Target, the twitching motility response regulator PilH from Breoghania: MATALIVDDDPDWLTLIEIVLGKEGMGTMKCTEGRGAFDVARMEHPDLIILDVFMPGVDGFQLLWQLQNTPETKEIPIVMVSSRDSVMDVSWGERLGAFTYISKNAPFKELAPLLAEAASAALSAAAQDRMSDAG

Starting nanobody: EVQLVESGGGLVQPGGSLRLSCTASGMIGDFDMMGWYRQAPGNQRELAATIGSDGVTNYADSVKGRFTISRDKNTVYLQMNSLKPEDTAVYYCHLREREEPFSIHFYWGQGTQVTVSS

Here is the predicted structure of the unmutated complex.
Amino acid sequence: MATALIVDDDPDWLTLIEIVLGKEGMGTMKCTEGRGAFDVARMEHPDLIILDVFMPGVDGFQLLWQLQNTPETKEIPIVMVSSRDSVMDVSWGERLGAFTYISKNAPFKELAPLLAEAASAALSAAAQDRMSDAG
Amino acid sequence: EVQLVESGGGLVQPGGSLRLSCTASGMIGDFDMMGWYRQAPGNQRELAATIGSDGVTNYADSVKGRFTISRDKNTVYLQMNSLKPEDTAVYYCHLREREEPFSIHFYWGQGTQVTVSS
Repeated sequence: MATALIVDDDPDWLTLIEIVLGKEGMGTMKCTEGRGAFDVARMEHPDLIILDVFMPGVDGFQLLWQLQNTPETKEIPIVMVSSRDSVMDVSWGERLGAFTYISKNAPFKELAPLLAEAASAALSAAAQDRMSDAG
Repeated sequence: EVQLVESGGGLVQPGGSLRLSCTASGMIGDFDMMGWYRQAPGNQRELAATIGSDGVTNYADSVKGRFTISRDKNTVYLQMNSLKPEDTAVYYCHLREREEPFSIHFYWGQGTQVTVSS
């Protein structure tokens, strides 16, 4: 069973994302604070990270960079889910290595299927990379 | 909302002792594991000692025989004896809360400075 780490300071968003991923058959791990989320990712090795940008005390883009530049975590696909959705924000997330970037500014009914598809695609892409290395 | 209240840090001479405590309140799920991780300047946060809901303890090799973790309900205690300068770090209370079989929530305390004078 695949597991996702959800990092978001909003407990309502943690719950909503957990519901979407649970319907996809995933287990979830949750952090309400960006501080220490890197350590949880390093310790627990989730199959996927769902990451908010806008968190008190922690810049989600800095956390994304840290995860992508640490050997223990660099292979974990990261889906950004954030209210920061300017063209520049999305471009930066992608350049820093986010698998995809989903805006919170759409209604949740529209966001939920996008998140489910992104999570599935991220897990599939990571699995393909591992199989190529094994071959 | 879970809150972790830490106490017990401070400055101590080599060979001395300190006792840390951490109390978890506001859990909606079940206790799974609780304990302490520590972070020295320039290092990653690393295990010091943890205790599980089944009472099983886990210690870093560097603290075995000197540190003892124990639990009373939602409070954990870390007795630190024979302290060395290399034990100097910020000690973070850590809680692993199981809300459902496949849903786990992680929490960290604000951190407690322990300084062993050199």

The site has two parts. The binder's CDR3 pairs through its backbone with the target strand carrying Thr28, Met29 and Lys30. Next to that, binder residues Tyr37, Gln44, Arg45, His94, Arg96 and Trp108 meet a mostly helical stretch of the target, Gly36 to Glu44. Numbering is sequential along each chain and follows no antibody scheme.

All structures and binding changes here are computed, and none has been checked by measurement. Each step modifies the best design so far, called the parent.

## Step 1: F102P

Per the prediction, F102P appears to be neutral. In CDR3, Phe102 rests against target Met1 and shares a backbone hydrogen bond with target Thr28. Proline holds neither contact, which suggests that this end of the pairing has some slack. The parent stays.

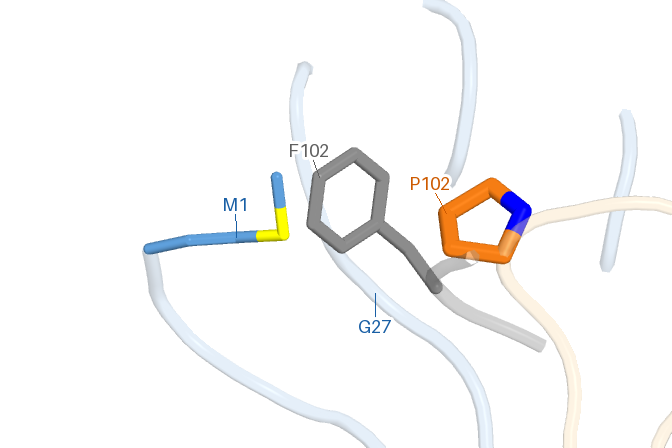
F102P is shown near target Met1 and Gly27, with the old side chain gray, the new one orange and target residues blue. Throughout, dashed lines are the polar contacts of just the one model drawn; the text follows the consensus of the predictions, so the two can differ.

## Step 2: H94E/S103G

Looking at H94E/S103G, the computed binding verdict is strongly unfavorable. Binder His94 lies against target Met43, and Ser103 hydrogen-bonds to target Glu18 and Thr28. The variant has no reliable bound structure. A charge beside methionine and the loss of a hydroxyl could both hurt, but their effects can't be separated here.

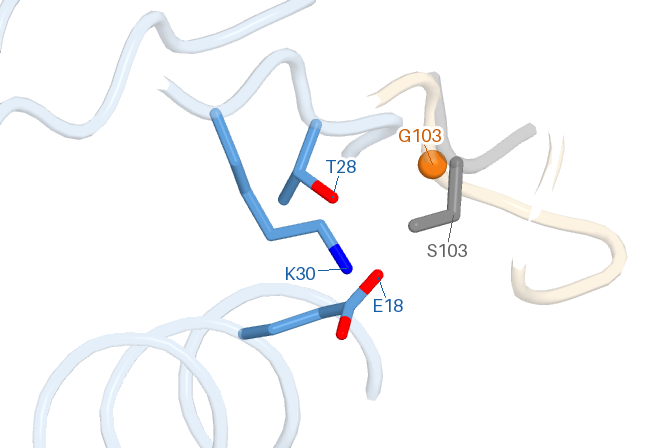
The S103G swap is shown with target Glu18, Thr28 and Lys30.

## Step 3: E99Q/S103D

Here E99Q/S103D sharply lowers predicted binding, leaving no convincing complex. Glutamine can't keep the salt bridge from binder Glu99 to target Lys30, while aspartate puts a negative charge where Ser103 bonds to target Glu18. Lost attraction and new repulsion are both plausible causes.

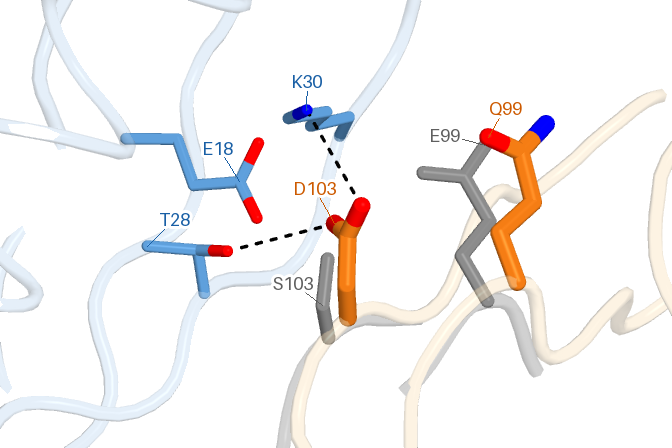
E99Q and S103D appear alongside target Glu18, Thr28 and Lys30.

## Step 4: F102T

With the parent as the baseline, F102T raises modelled affinity. Threonine keeps the contact with target Met1 and the backbone bond to target Thr28. Elsewhere, binder Glu46 gains a salt bridge to target Arg42, and Ser103 loses its bond to target Thr28. A small polar residue may suit this spot better than a bulky ring, though the local contacts don't explain the gain. This variant becomes the parent.

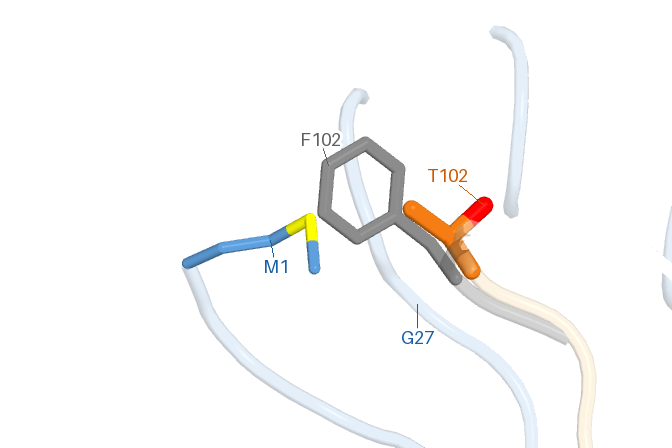
F102T is drawn beside target Met1 and Gly27.

## Step 5: I104N

The binder is modified through I104N, and its predicted affinity falls steeply. Ile104 sits in the middle of the pairing, with backbone bonds to target Thr28 and Lys30. Asparagine could make these in principle, yet the variant finds no dependable fit. Probably the hydrophobic, beta-branched isoleucine helps hold CDR3 in an extended shape.

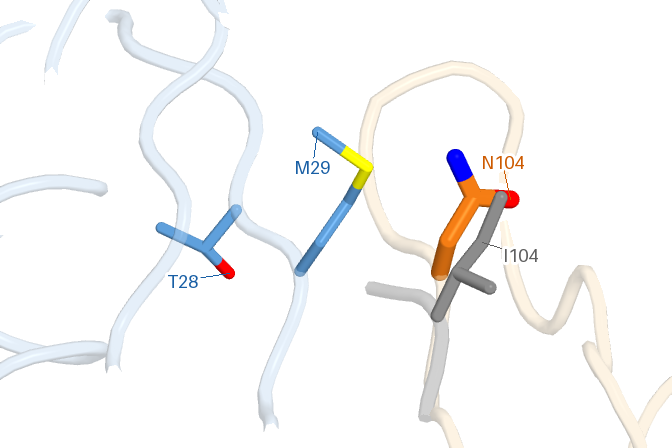
I104N is shown with target Thr28 and Met29.

## Step 6: R96N

For R96N, the computed binding result is a large loss relative to the parent. Arg96, near the base of CDR3, forms a salt bridge with target Glu44. Asparagine is uncharged and likely too short to reach that partner, and the variant can't be placed with confidence.

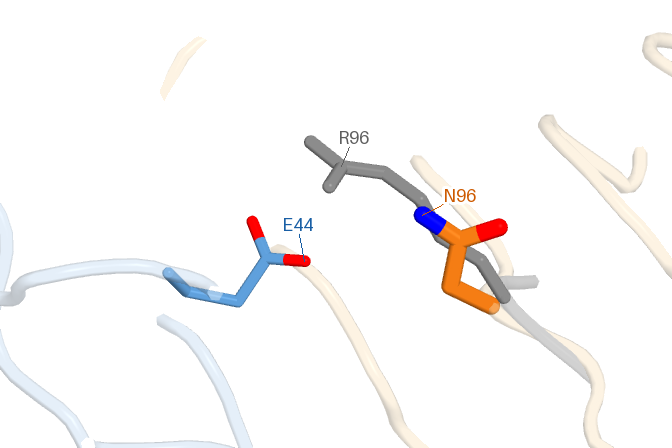
R96N is overlaid on the parent's pose beside target Glu44.

## Step 7: T102G

Per the model, T102G appears to leave binding about the same. Glycine gives up the contact with target Met1 but retains the backbone bond to target Thr28, so the side-chain packing seems to add little. Thr102 stays.

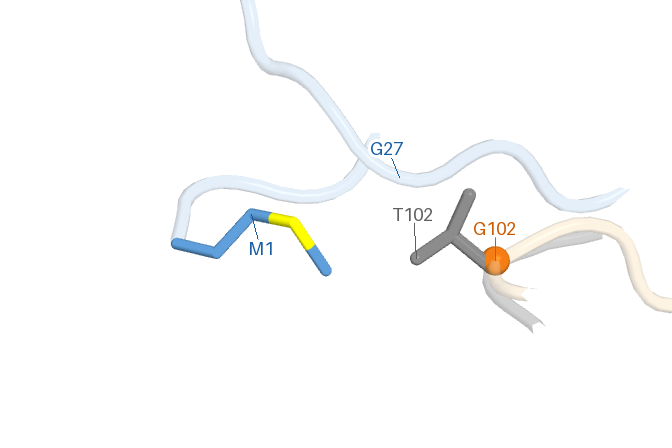
T102G appears next to target Met1 and Gly27.

## Step 8: F106D

For F106D, the predicted binding verdict is very unfavorable, with no trustworthy bound arrangement. Binder Phe106 nestles against target Met29, Val40 and Glu44 while its backbone pairs with target Lys30. Aspartate would bring a charge onto a largely greasy patch that already has an acid nearby, a likely reason for the loss.

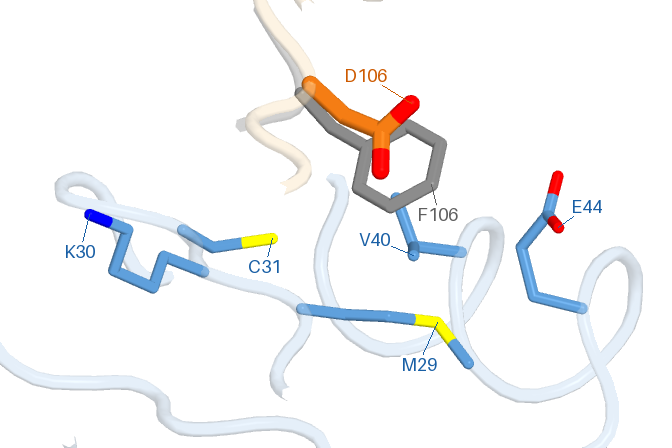
F106D is laid onto the parent's pose among target Met29, Lys30, Cys31, Val40 and Glu44.

## Step 9: H94S/F106V

Here H94S/F106V greatly lowers expected binding, and no clear complex emerges. Both swaps shrink side chains that cover the target's hydrophobic patch, His94 over target Met43 and Phe106 over target Met29 and Val40. The patch may be left underfilled, but neither swap can be blamed individually.

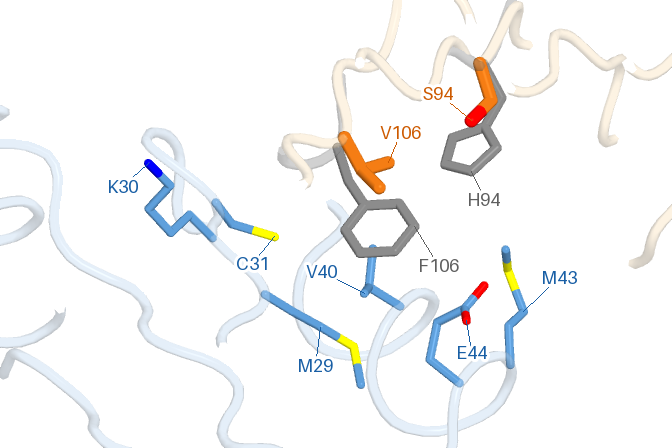
H94S/F106V is overlaid on the parent's pose with target Met29, Lys30, Cys31, Val40, Met43 and Glu44.

## Step 10: R96G/I104S

Against the parent, R96G/I104S lowers computed affinity drastically, and the binder's placement becomes uncertain. Glycine removes the side chain that reaches target Glu44, and serine replaces the isoleucine paired with target Thr28 and Lys30. The result fits steps 5 and 6, although each swap's share is unknown.

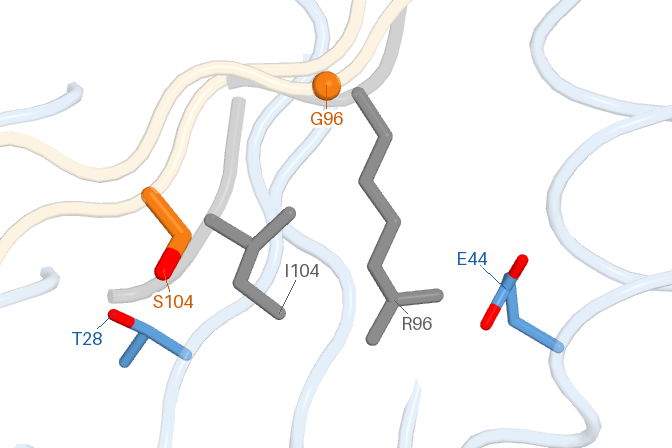
R96G/I104S is superimposed on the parent's pose near target Thr28 and Glu44.

## Step 11: E100K

With E100K in the binder, predicted affinity rises. Glu100 in CDR3 sits close to target Glu18, acid against acid. Lysine only grazes that residue, so relief of repulsion is a likelier explanation than a strong new bond. Binder Ser103 also recovers its hydrogen bond to target Thr28. E100K is carried forward with F102T.

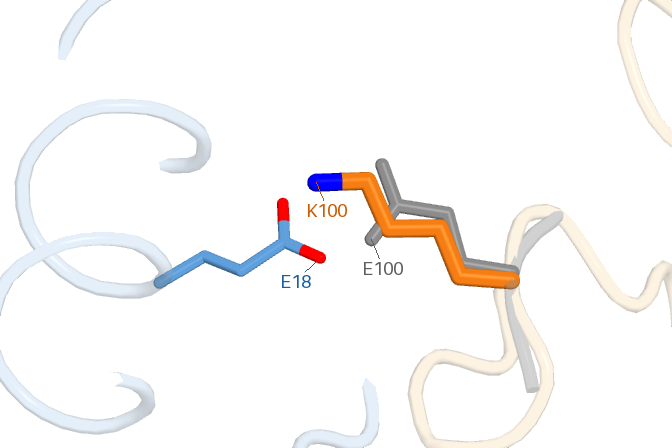
E100K is shown beside target Glu18.

## Step 12: S103A

Modelled binding for S103A comes out as a loss relative to the parent. Serine hydrogen-bonds to target Glu18 and Thr28, whereas alanine makes only faint contact with them. Since this swap removes just the hydroxyl, it is good evidence that those bonds contribute.

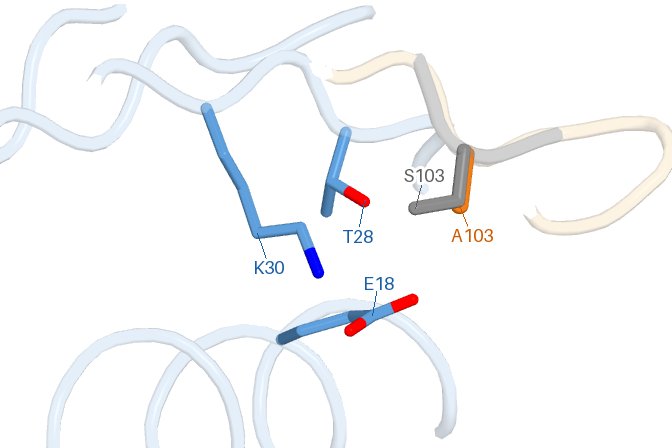
S103A is drawn with target Glu18, Thr28 and Lys30.

## Step 13: H105Y/F106V

Per the prediction, H105Y/F106V appears to boost binding. His105 lies against target Lys30 and hydrogen-bonds to target Thr32, while tyrosine lies against both and bonds to the lysine. Val106 keeps the backbone bond to target Lys30 and the packing against target Val40, but lets go of target Met29 and Glu44.

Nearby, binder Ile104 now covers target Met29, Lys100 forms a salt bridge with target Glu18, and Ser103 adds a bond to target Lys30. The whole loop may be seating better. Valine, also present in step 9, is evidently acceptable in this setting, but the gain belongs to the pair, and both swaps join the parent.

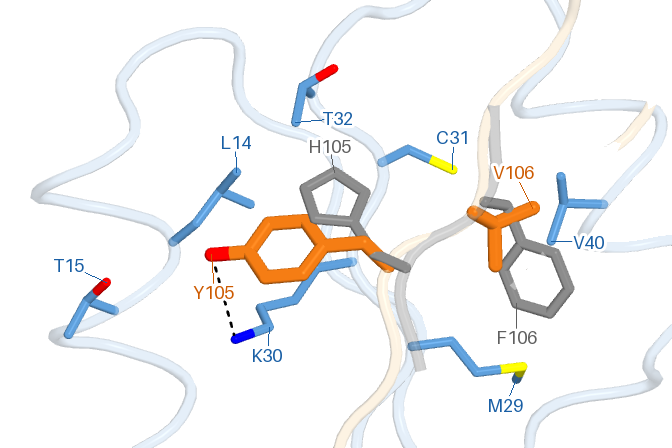
H105Y/F106V appears with target Leu14, Thr15, Met29, Lys30, Cys31, Thr32 and Val40.

## Step 14: E99Y

Looking at E99Y, the computed binding verdict is unfavorable. The salt bridge from Glu99 to target Lys30 disappears, and tyrosine finds no lasting partner. Binder Lys100, Ser103 and Tyr105 also lose their bonds to target Glu18, Thr28 and Lys30, respectively, suggesting that Glu99 helps organize the surrounding polar network.

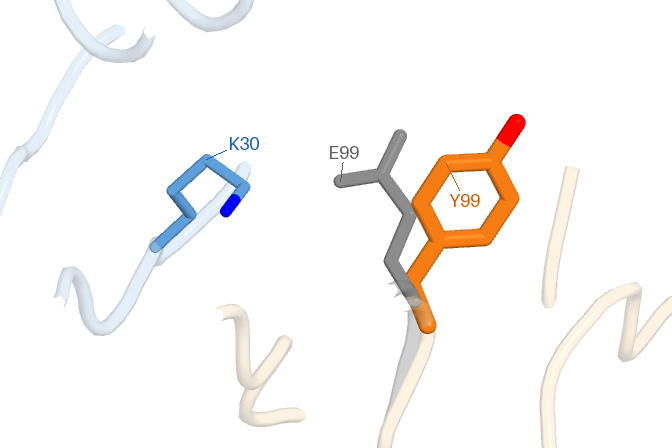
E99Y is shown next to target Lys30.

## Step 15: T102K

Here T102K keeps predicted binding steady. Like threonine, lysine touches target Met1 and pairs through its backbone with target Thr28. The added charge picks up no partner, and the parent is unchanged.

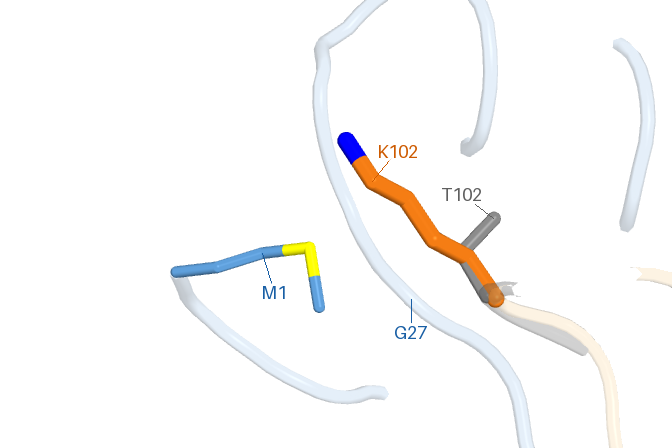
T102K is drawn near target Met1 and Gly27.

## Step 16: T102E/Y107S

Relative to the parent, T102E/Y107S lowers modelled affinity by a wide margin. Glu102 preserves the contacts with target Met1 and Thr28. Binder Tyr107 only brushes target Thr32, and serine there makes no consistent contact. Ser103 also loses its bond to target Thr28. These small changes don't account for so large a drop. Tyr107 might support the loop's shape, or the added acid might be unwelcome.

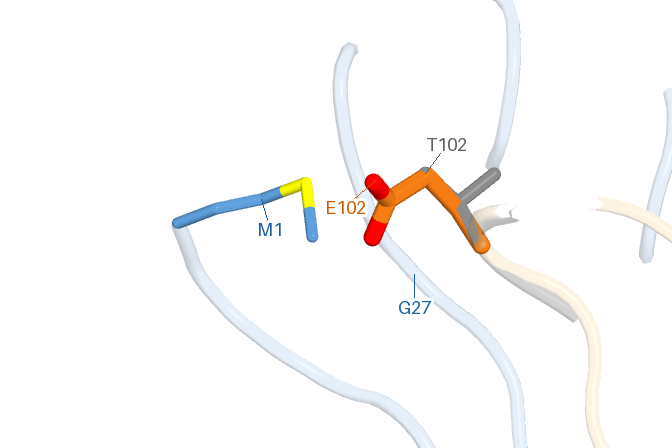
The T102E swap is shown with target Met1 and Gly27.

## Step 17: R96Q

The binder takes R96Q, and its expected affinity holds steady. The salt bridge to target Glu44 becomes a hydrogen bond. Set beside the shorter asparagine of step 6, this suggests that reach matters more than charge, though the parents differ. Arg96 is retained.

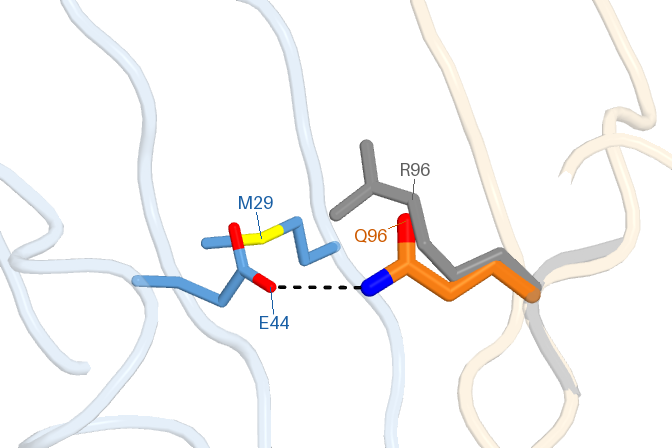
R96Q appears beside target Met29 and Glu44.

## What this target wants

The best design carries E100K/F102T/H105Y/F106V and is predicted to bind far better than the start, with a confidently modelled interface: EVQLVESGGGLVQPGGSLRLSCTASGMIGDFDMMGWYRQAPGNQRELAATIGSDGVTNYADSVKGRFTISRDKNTVYLQMNSLKPEDTAVYYCHLREREKPTSIYVYWGQGTQVTVSS

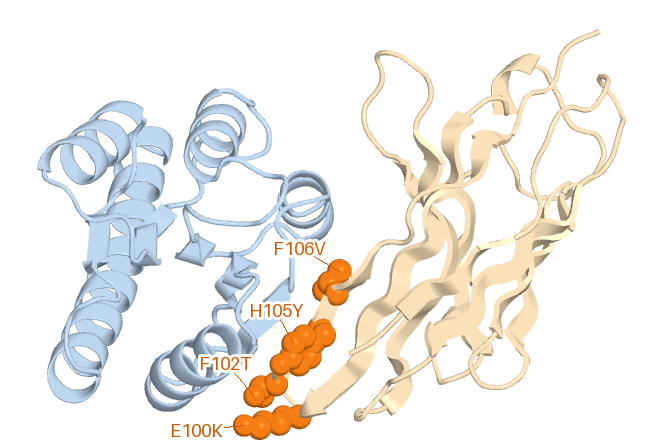
The final complex is shown with the target pale blue, the binder pale orange and the side chains that differ from the start as orange spheres.

The predictions favor a CDR3 whose backbone at positions 102, 104 and 106 pairs with target Thr28 and Lys30. They prefer isoleucine at 104 and a hydrophobic residue at 106, with valine doing well alongside Tyr105. Position 102 is forgiving, as threonine, glycine and lysine fare similarly.

Around that pairing, they favor complementary polar groups: an acid at 99 for target Lys30, lysine at 100 for target Glu18, a serine hydroxyl at 103, and a long hydrogen-bond donor at 96 for target Glu44. Binder Tyr37, His94 and Trp108 cover target Met43, while Gln44 and Arg45 engage target Arg42 and Asp39, though none of these is varied alone.

The modelled losses argue against acids at 100 or 106, short side chains at 96, small polar ones at 104, and giving up Glu99 or Ser103. Replacing His94 or Tyr107 also looks risky, but that evidence comes only from paired swaps.